# Mutating a nanobody against a DUF7344 protein from Halomicroarcula laminariae

The target is a DUF7344 domain-containing protein from Halomicroarcula laminariae, and the sequence used may be just one domain of it. The site is a largely helical surface of hydrophobic and charged residues, with a short loop and a polar tail alongside.

Target sequence: MTDQAIGYGPLFSVLAHPRRRALVVLLAIAPEGSLDLATAAHVLAVLEDGSGVSTKQVRNVRTSLKRSHQAPLQTADIVEYGTSRLERGPRFGAAVRAIAHAAEKPQTQQ

Starting nanobody (VHH): EVQLVESGGGVVQPGGSLRLSCVASRITKGLILVAWYRQTPGNQRDWLATILFGNITNYADSVKGRFTVSRDNAKNTVYLQMNSLRPEDTALYYCRDGIYDYWGQGTLVTVSS

Here is the predicted structure of the unmutated complex.
């Protein structure tokens, strides 16, 4: 078995949440492989709710990035949380590949 | 609620071409990971093509060399260019946002002589 084949199961579980997938792809295009947490929250809020996003919506996303998403993403080694910045973790590349791989299967509409 | 909207389907003869379009219902919605699928009655939606970051693409063997996925960043639109169409390409075509799992309602492509 390859590391990629074995690693997809746990990564799929963590990446089941759309906000976590969105964060991974934002971090993938970030110029230095890092992203300011406040900036990430703002961009995610816009992606989810459109250009008229309120300050409250941005704050809610920022809080969730710390309280709901930090532990799963860090424990899976996908994203590293600093004081104010997000960095790519050791399994970041595998996470990007897992997101693309999931799309490349036959689908059923829910 | 956000939905994707496909367009560009229609009736063409074998060997013909069509270009399908996929846009988000909200103008600011990013299309960072988009995949195209097709479905015939009684079957799953078969994956055809994926575009990631606007330039990283992958294709199912059944369409490789005939279909091309692309993105126009200025219009926030993803396209599926379908060339050398065959009767077996007749299906309902869907785009999907692979980040947020949004789907369109589909656009019908019929290839018949």
């Amino acid at each position: 078995m390859t590391d990629q084949a074995i690693g997809y199961g746990p990564l799929f579980s963590v990446l089941a949440h759309p906000r976590r997938r969105a964060l991974v792809v934002l971090l993938a295009i970030a110029p230095e492989g890092s992203l300011d947490l406040a900036t990430a929250a703002h961009v995610l809020a816009v992606l989810e709710d459109g250009s008229g996003v309120s300050t409250k919506q941005v704050r809610n996303v920022r809080t969730s990035l710390k309280r709901s998403h930090q532990a799963p993403l860090q424990t899976a080694d996908i994203v590293e949380y600093g004081t104010s910045r997000l960095e790519r973790g050791p399994r970041f590349g595998a996470a990007v590949r897992a997101i693309a791989h999931a799309a490349e299967k036959p689908q059923t509409q829910q | 609620e956000v939905q994707l909207v496909e367009s560009g389907g229609g009736v063409v003869q074998p060997g013909g071409s069509l270009r399908l379009s996929c846009v988000a219902s909200r103008i600011t919605k990013g299309l960072i990971l988009v995949a195209w699928y097709r479905q015939t009655p009684g079957n799953q939606r078969d994956w055809l093509a994926t575009i990631l970051f606007g330039n990283i693409t992958n294709y199912a063997d059944s369409v490789k060399g005939r279909f091309t996925v692309s993105r126009d960043n200025a219009k926030n639109t993803v396209y599926l260019q379908m060339n050398s169409l065959r009767p077996e390409d007749t299906a309902l075509y869907y785009c999907r946002d692979g980040i947020y799992d949004y789907w369109g309602q589909g656009t019908l492509v019929t290839v018949s002589s």

Numbering is sequential along each chain rather than by an antibody scheme. All structures and outcomes here are computed, and none has been measured.

Initially, the binder's CDR3 sits against target R21 and A22, its CDR1 reaches target V25 and L47, and its CDR2 meets target A28, I29 and E104. Framework residues run along the tail, from target A103 to Q109. Each design is made from, and compared with, the best one so far, called the incumbent.

## I99L

I99L in CDR3 is predicted to diminish binding. The binder's isoleucine lies against target A22 and V25, while its backbone hydrogen-bonds to target R21. Leucine keeps that bond and V25, but trades A22 for packing on R21. The two side chains are isomers, so shape is the likely issue. The starting design remains the incumbent.

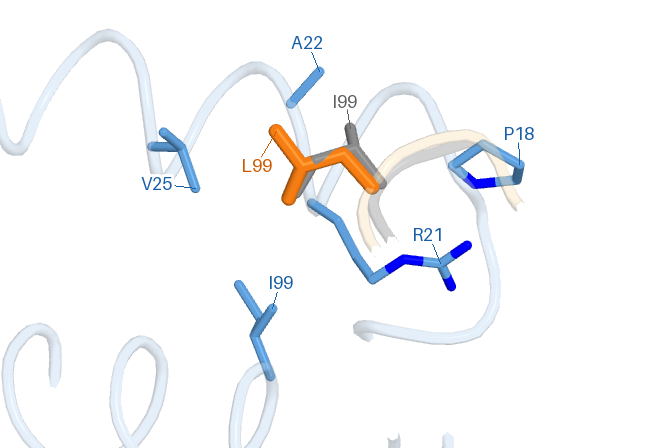
Binder I99L near target R21, A22 and V25, with the old side chain gray, the new one orange and target residues blue. Each close-up shows one of several predicted models, with close polar atoms joined by dashes; the description keeps to bonds found in a majority of the models.

## N58A

With N58A, the design is far less likely to bind, by the model. The CDR2 asparagine both hydrogen-bonds to target E104 and rests against it. Alanine has no amide to offer the carboxylate, and the model can no longer place the nanobody reliably. That suggests an important polar anchor, and N58 stays.

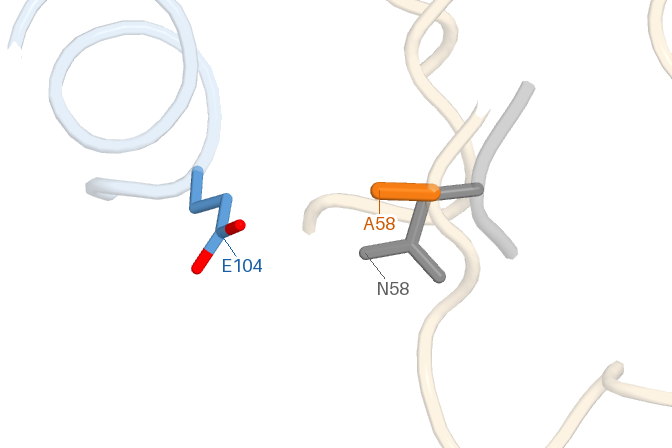
Binder N58A beside target E104.

## F53Y

F53Y makes predicted binding much weaker. The CDR2 phenylalanine covers target A28 and I29, whereas tyrosine reaches only I29, and binder N58 also stops packing against target E104. The added hydroxyl probably suits this nonpolar patch poorly and shifts the loop. Phenylalanine is retained.

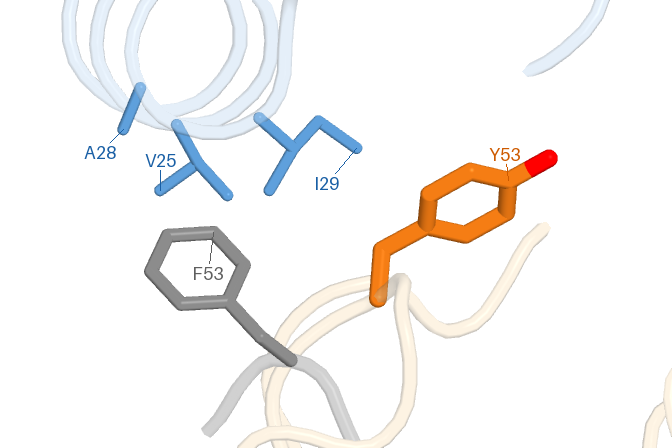
Binder F53Y with target V25, A28 and I29.

## T28V

T28V leaves predicted binding about the same. This CDR1 threonine only grazes target V46, and valine, similar in shape but lacking the hydroxyl, only grazes target L47. Neither seems to contribute much, and the incumbent stands.

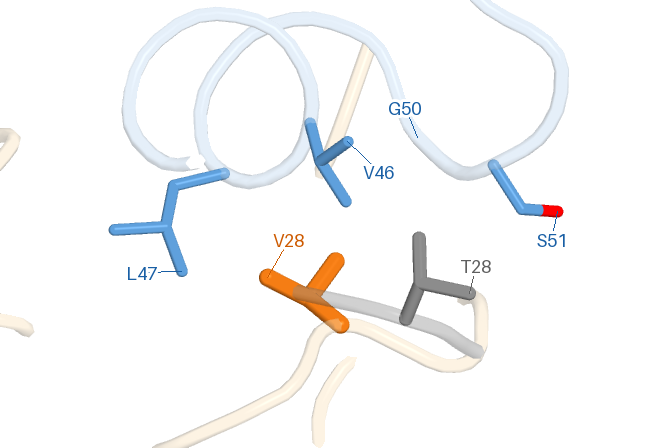
Binder T28V near target V46, L47, G50 and S51.

## Y100D + D101G

The modelled interface deteriorates sharply with Y100D + D101G. In the incumbent's CDR3, Y100 nestles against target A22, L47 and E48, and D101 forms a salt bridge with target R21. The mutant has no dependable docked structure. It gives up both an aromatic surface and an ion pair, and may put an acid near target E48, but the blame cannot be divided. Both mutations are dropped.

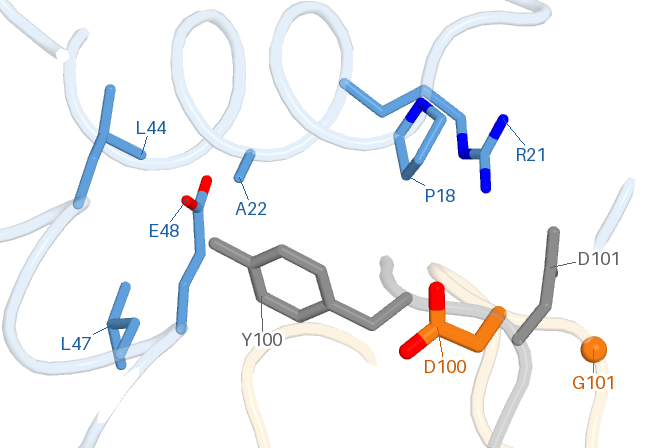
Binder Y100D + D101G with target P18, R21, A22, L44, L47 and E48.

## T28D

T28D is expected to enhance affinity. Where threonine merely brushed target V46, aspartate hydrogen-bonds to the backbone of target S51, and binder W47 picks up packing against target K105. A short carboxylate is a good acceptor for exposed backbone amides in a loop, which plausibly explains the gain. This design becomes the incumbent.

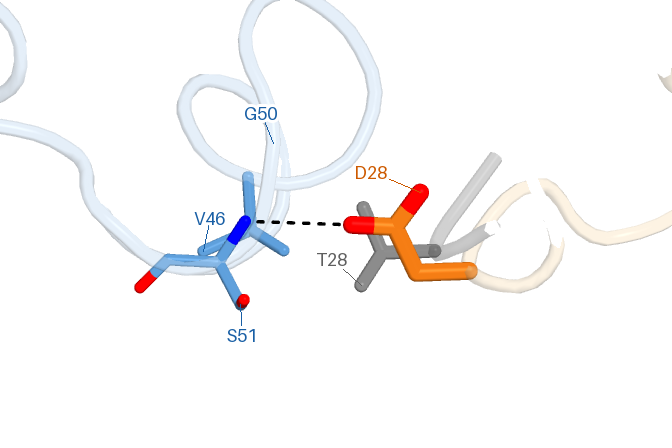
Binder T28D beside target V46, G50 and S51.

## D28R + I99V

D28R + I99V is predicted to diminish binding. Arginine loses the bond to target S51 and finds no lasting partner. Valine, a carbon smaller than isoleucine, keeps target R21 and A22 but no longer reaches V25. Packing is also lost between binder W47 and target K105, and between binder T50 and target E104. Either mutation could be responsible, and neither is kept.

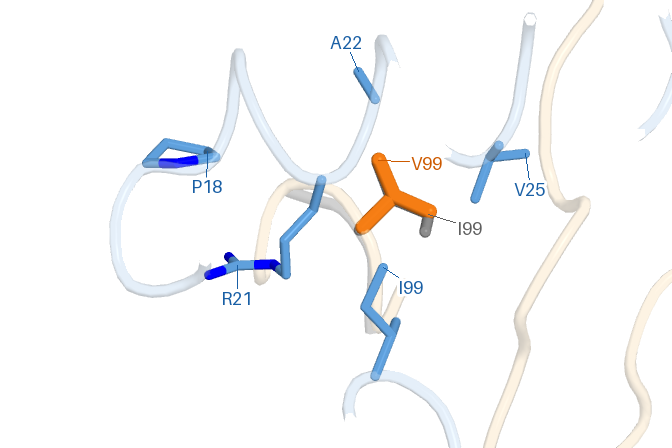
The binder's I99V mutation with target P18, R21, A22 and V25.

## L33Y + Y100F

Predicted binding is weaker for L33Y + Y100F. At CDR1 position 33, tyrosine contacts the target's I99 just as leucine does. At position 100, phenylalanine holds on to target P18, L47 and E48 but lets go of A22. Binder W47, T50 and N58 also lose packing around target E104 and K105, which hints at a shifted pose. The two effects cannot be separated, and the T28D design remains the incumbent.

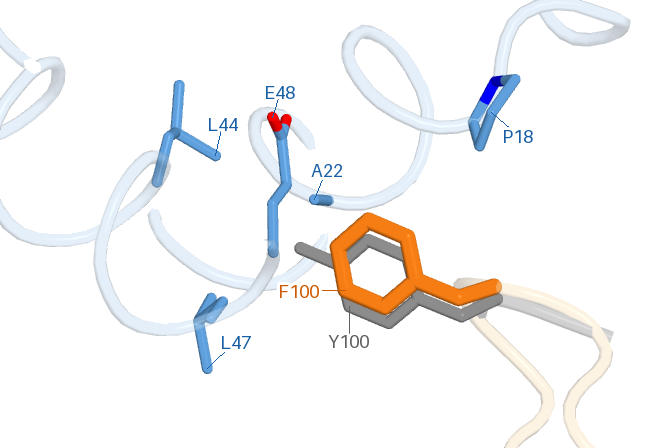
The binder's Y100F mutation with target P18, A22, L44, L47 and E48.

## D28I + I99T

D28I + I99T is expected to reduce affinity greatly. Isoleucine at 28 exchanges the hydrogen bond to target S51 for packing on target L47. The smaller, more polar threonine at 99 keeps the backbone bond to target R21 but packs only against A22. Binder I32 gains target I29, while binder W47, T50 and N58 lose packing on the tail. The new hydrophobic contacts apparently cannot cover these combined losses, and the pair is discarded.

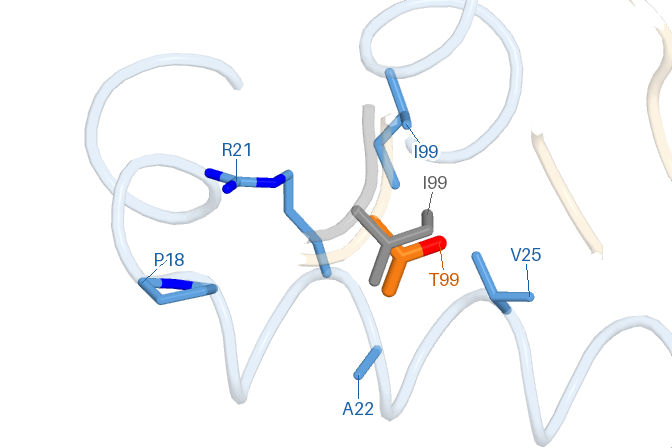
The binder's I99T mutation with target P18, R21, A22 and V25.

## G54L

G54L makes the design less likely to bind, by the model. Neither residue at this CDR2 position touches the target consistently, yet binder W47 and T50 lose their packing on target K105 and E104. Direct contacts do not explain this. Glycine may permit a turn that leucine strains, and it stays.

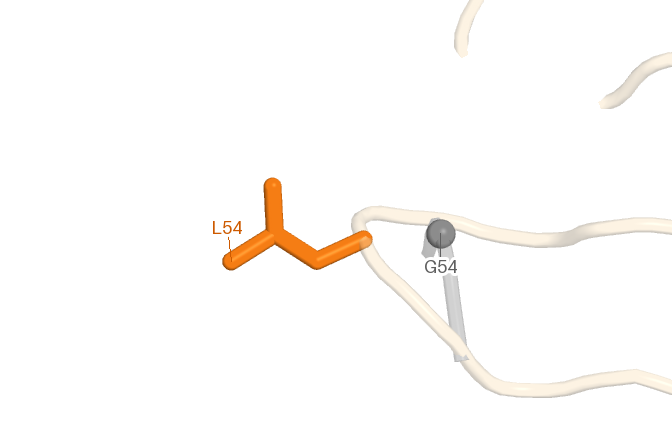
Binder G54L, with no target residue close enough to be drawn.

## G98L

G98L has little net effect on predicted binding. The backbone bond from this CDR3 position to target R21 survives, and leucine adds packing on target A103. Binder W47 also gains target A103, and binder W103 gains target Q109. However, binder L33 loses the target's I99, and the W47 and T50 contacts with target K105 and E104 disappear. Gains and losses seem to cancel, so the incumbent is unchanged.

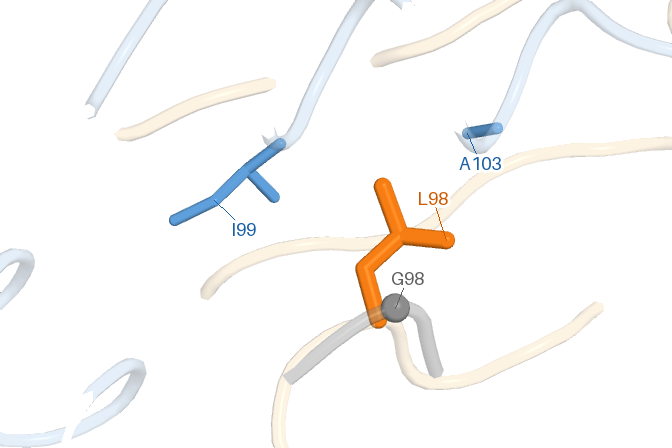
Binder G98L near target I99 and A103.

## A35M + D101E

A35M + D101E is predicted to diminish binding severely. Binder A35, at the end of CDR1, just skims target A103, while D101 pairs with target R21. With both replaced, the model settles on no convincing complex. Methionine may crowd the interface, or the longer glutamate may misplace the charge, but this design cannot tell us which. Neither is carried forward.

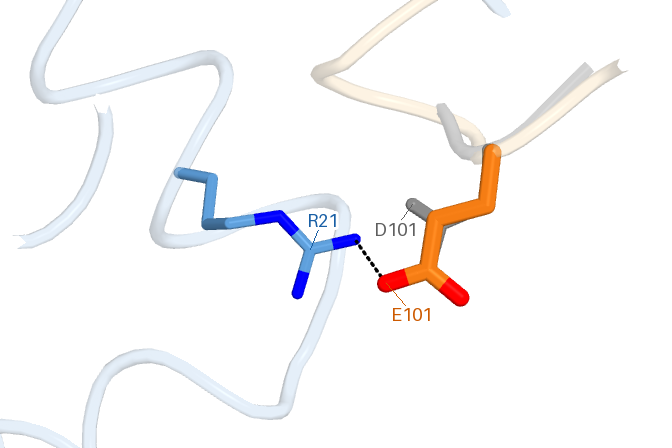
The binder's D101E mutation beside target R21.

## D101Q

Predicted binding is far weaker with D101Q. Glutamine can hydrogen-bond, but it is neutral and longer than the aspartate that forms the salt bridge with target R21, and no reliable pose emerges. Here position 101 changes alone, so the loss can be assigned to it. Charge, reach or both probably matter, and D101 stays.

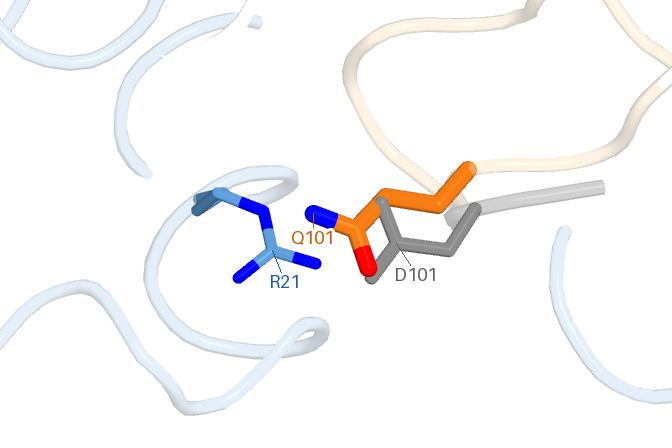
Binder D101Q beside target R21.

## K29F + I99L

The modelled interface improves with K29F + I99L. In CDR1, lysine's hydrogen bond to the backbone of target L47 gives way to phenylalanine packing against that residue, a natural hydrophobic pairing. Leucine at 99 this time retains all of isoleucine's contacts with target R21, A22 and V25.

Elsewhere, binder R26 gains packing on target G50, binder D28 adds a hydrogen bond to target S51, and binder Y100 bonds to target E48. Since I99L alone was unfavorable in the starting design, K29F is the likelier source, though the background differs. Both mutations join T28D in the new incumbent.

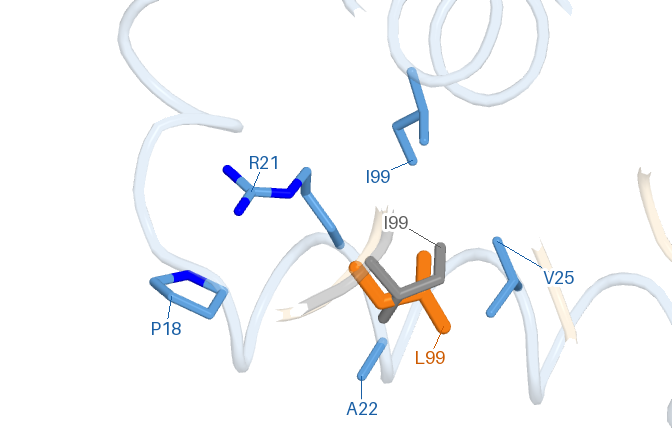
The binder's I99L mutation, made alongside K29F, with target P18, R21, A22 and V25.

## L52A

L52A is expected to reduce affinity substantially. The CDR2 leucine makes only glancing contact with target V96, and alanine makes no steady contact. The wider losses are more telling: binder I32 leaves target V25, binder L33 leaves the target's I99, and binder N58 stops packing on target E104. L52 may therefore brace the neighboring binding residues, and it is retained.

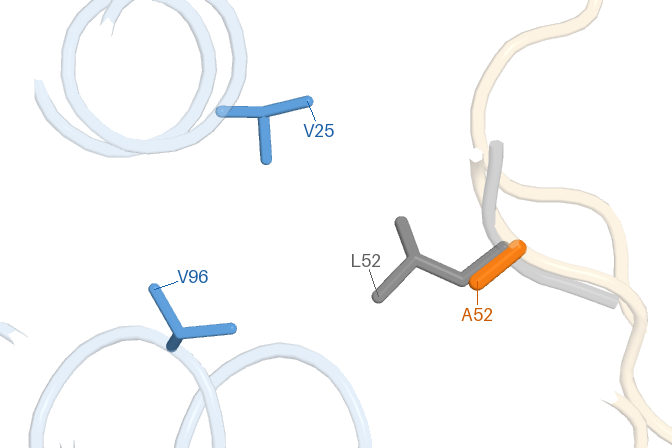
Binder L52A near target V25 and V96.

## L99I

L99I, which restores the original residue, is predicted to boost binding. Both versions have the backbone bond to target R21 and lie against target R21, A22 and V25, so the contacts do not explain the difference. A subtly better fit for isoleucine would agree with the first design.

This becomes the incumbent. It differs from the earlier T28D design only by K29F, which now allows phenylalanine to be credited with a predicted gain of its own.

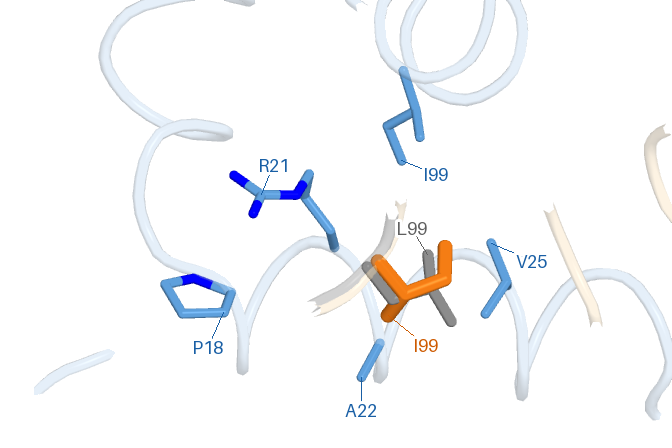
Binder L99I with target P18, R21, A22 and V25.

## G30R

With G30R, the modelled interface deteriorates. Glycine and arginine alike hardly meet target L47, so the larger residue adds little directly. Binder D28 gains packing on target G50, but binder F29 loses target L47, binder L33 loses the target's I99, and binder W47 loses target K105. Replacing glycine may reshape CDR1, and the mutation is dropped.

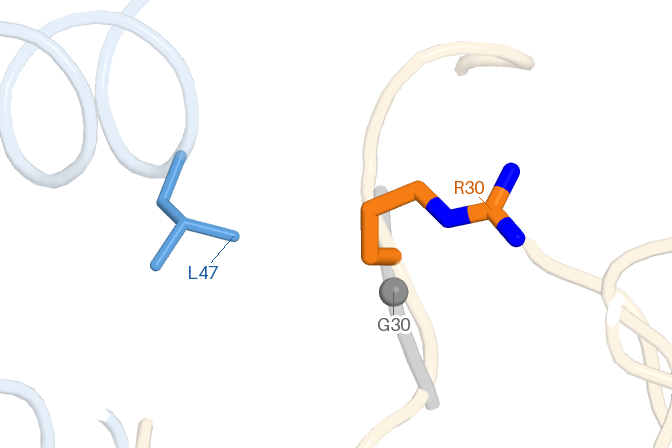
Binder G30R near target L47.

## G98R

G98R leaves the design much less likely to bind, by the model. Glycine contributes a backbone bond to target R21, whereas the arginine variant cannot be docked with any confidence. Leucine was tolerated here in an earlier background, so bulk alone is an unlikely explanation. Arginine's extra length, or its positive charge near target R21, could be the problem. G98 stays.

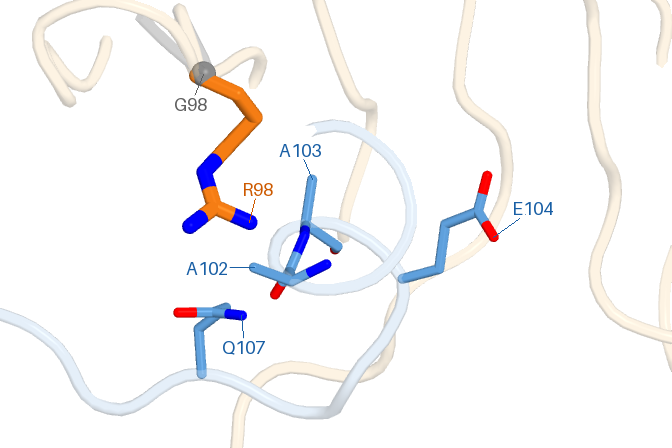
Binder G98R laid onto the incumbent's pose, with target A102, A103, E104 and Q107.

## The resulting design

The best design overall is the starting nanobody with T28D + K29F. Its predicted binding is far stronger than the start's, and the model is confident in its interface.

Final sequence: EVQLVESGGGVVQPGGSLRLSCVASRIDFGLILVAWYRQTPGNQRDWLATILFGNITNYADSVKGRFTVSRDNAKNTVYLQMNSLRPEDTALYYCRDGIYDYWGQGTLVTVSS

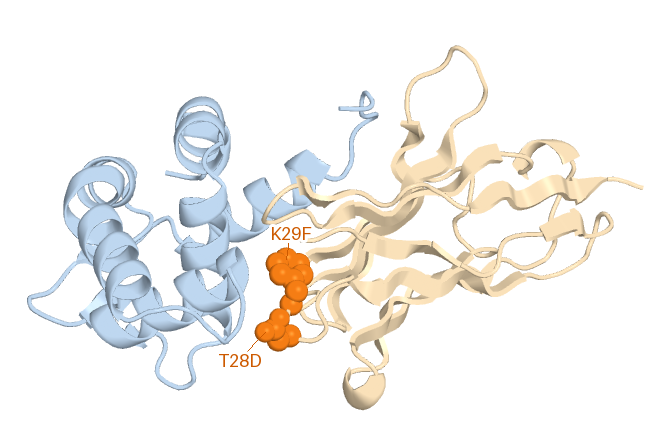
The whole final complex, with the target pale blue, the binder pale orange and the side chains that differ from the start as orange spheres.

## What this target wants from a binder

Around target R21, A22 and V25, the predictions favor the original CDR3. That means aspartate at binder 101 for the salt bridge, backbone hydrogen bonds from 98 and 99, and isoleucine over leucine at 99. Y100 bridges to target L47 and E48, although it was only ever changed alongside another mutation.

In CDR1, they favor a short acceptor, D28, facing target S51 and a hydrophobic ring, F29, against target L47. In CDR2, they favor the nonpolar ring of F53 over target A28 and I29, the amide of N58 at target E104, and L52 as a probable support. Binder Y37, Q44, R45, W47, R96 and W103 engage the target's tail, but were never mutated, so their preferences are unknown.

In the binder, the predictions argue against replacing D101 with a neutral residue, adding a hydroxyl at 53, trimming 52 or 58 to alanine, and introducing arginine at 30 or 98 or leucine at 54. A position that hardly touches the target is not necessarily free to change.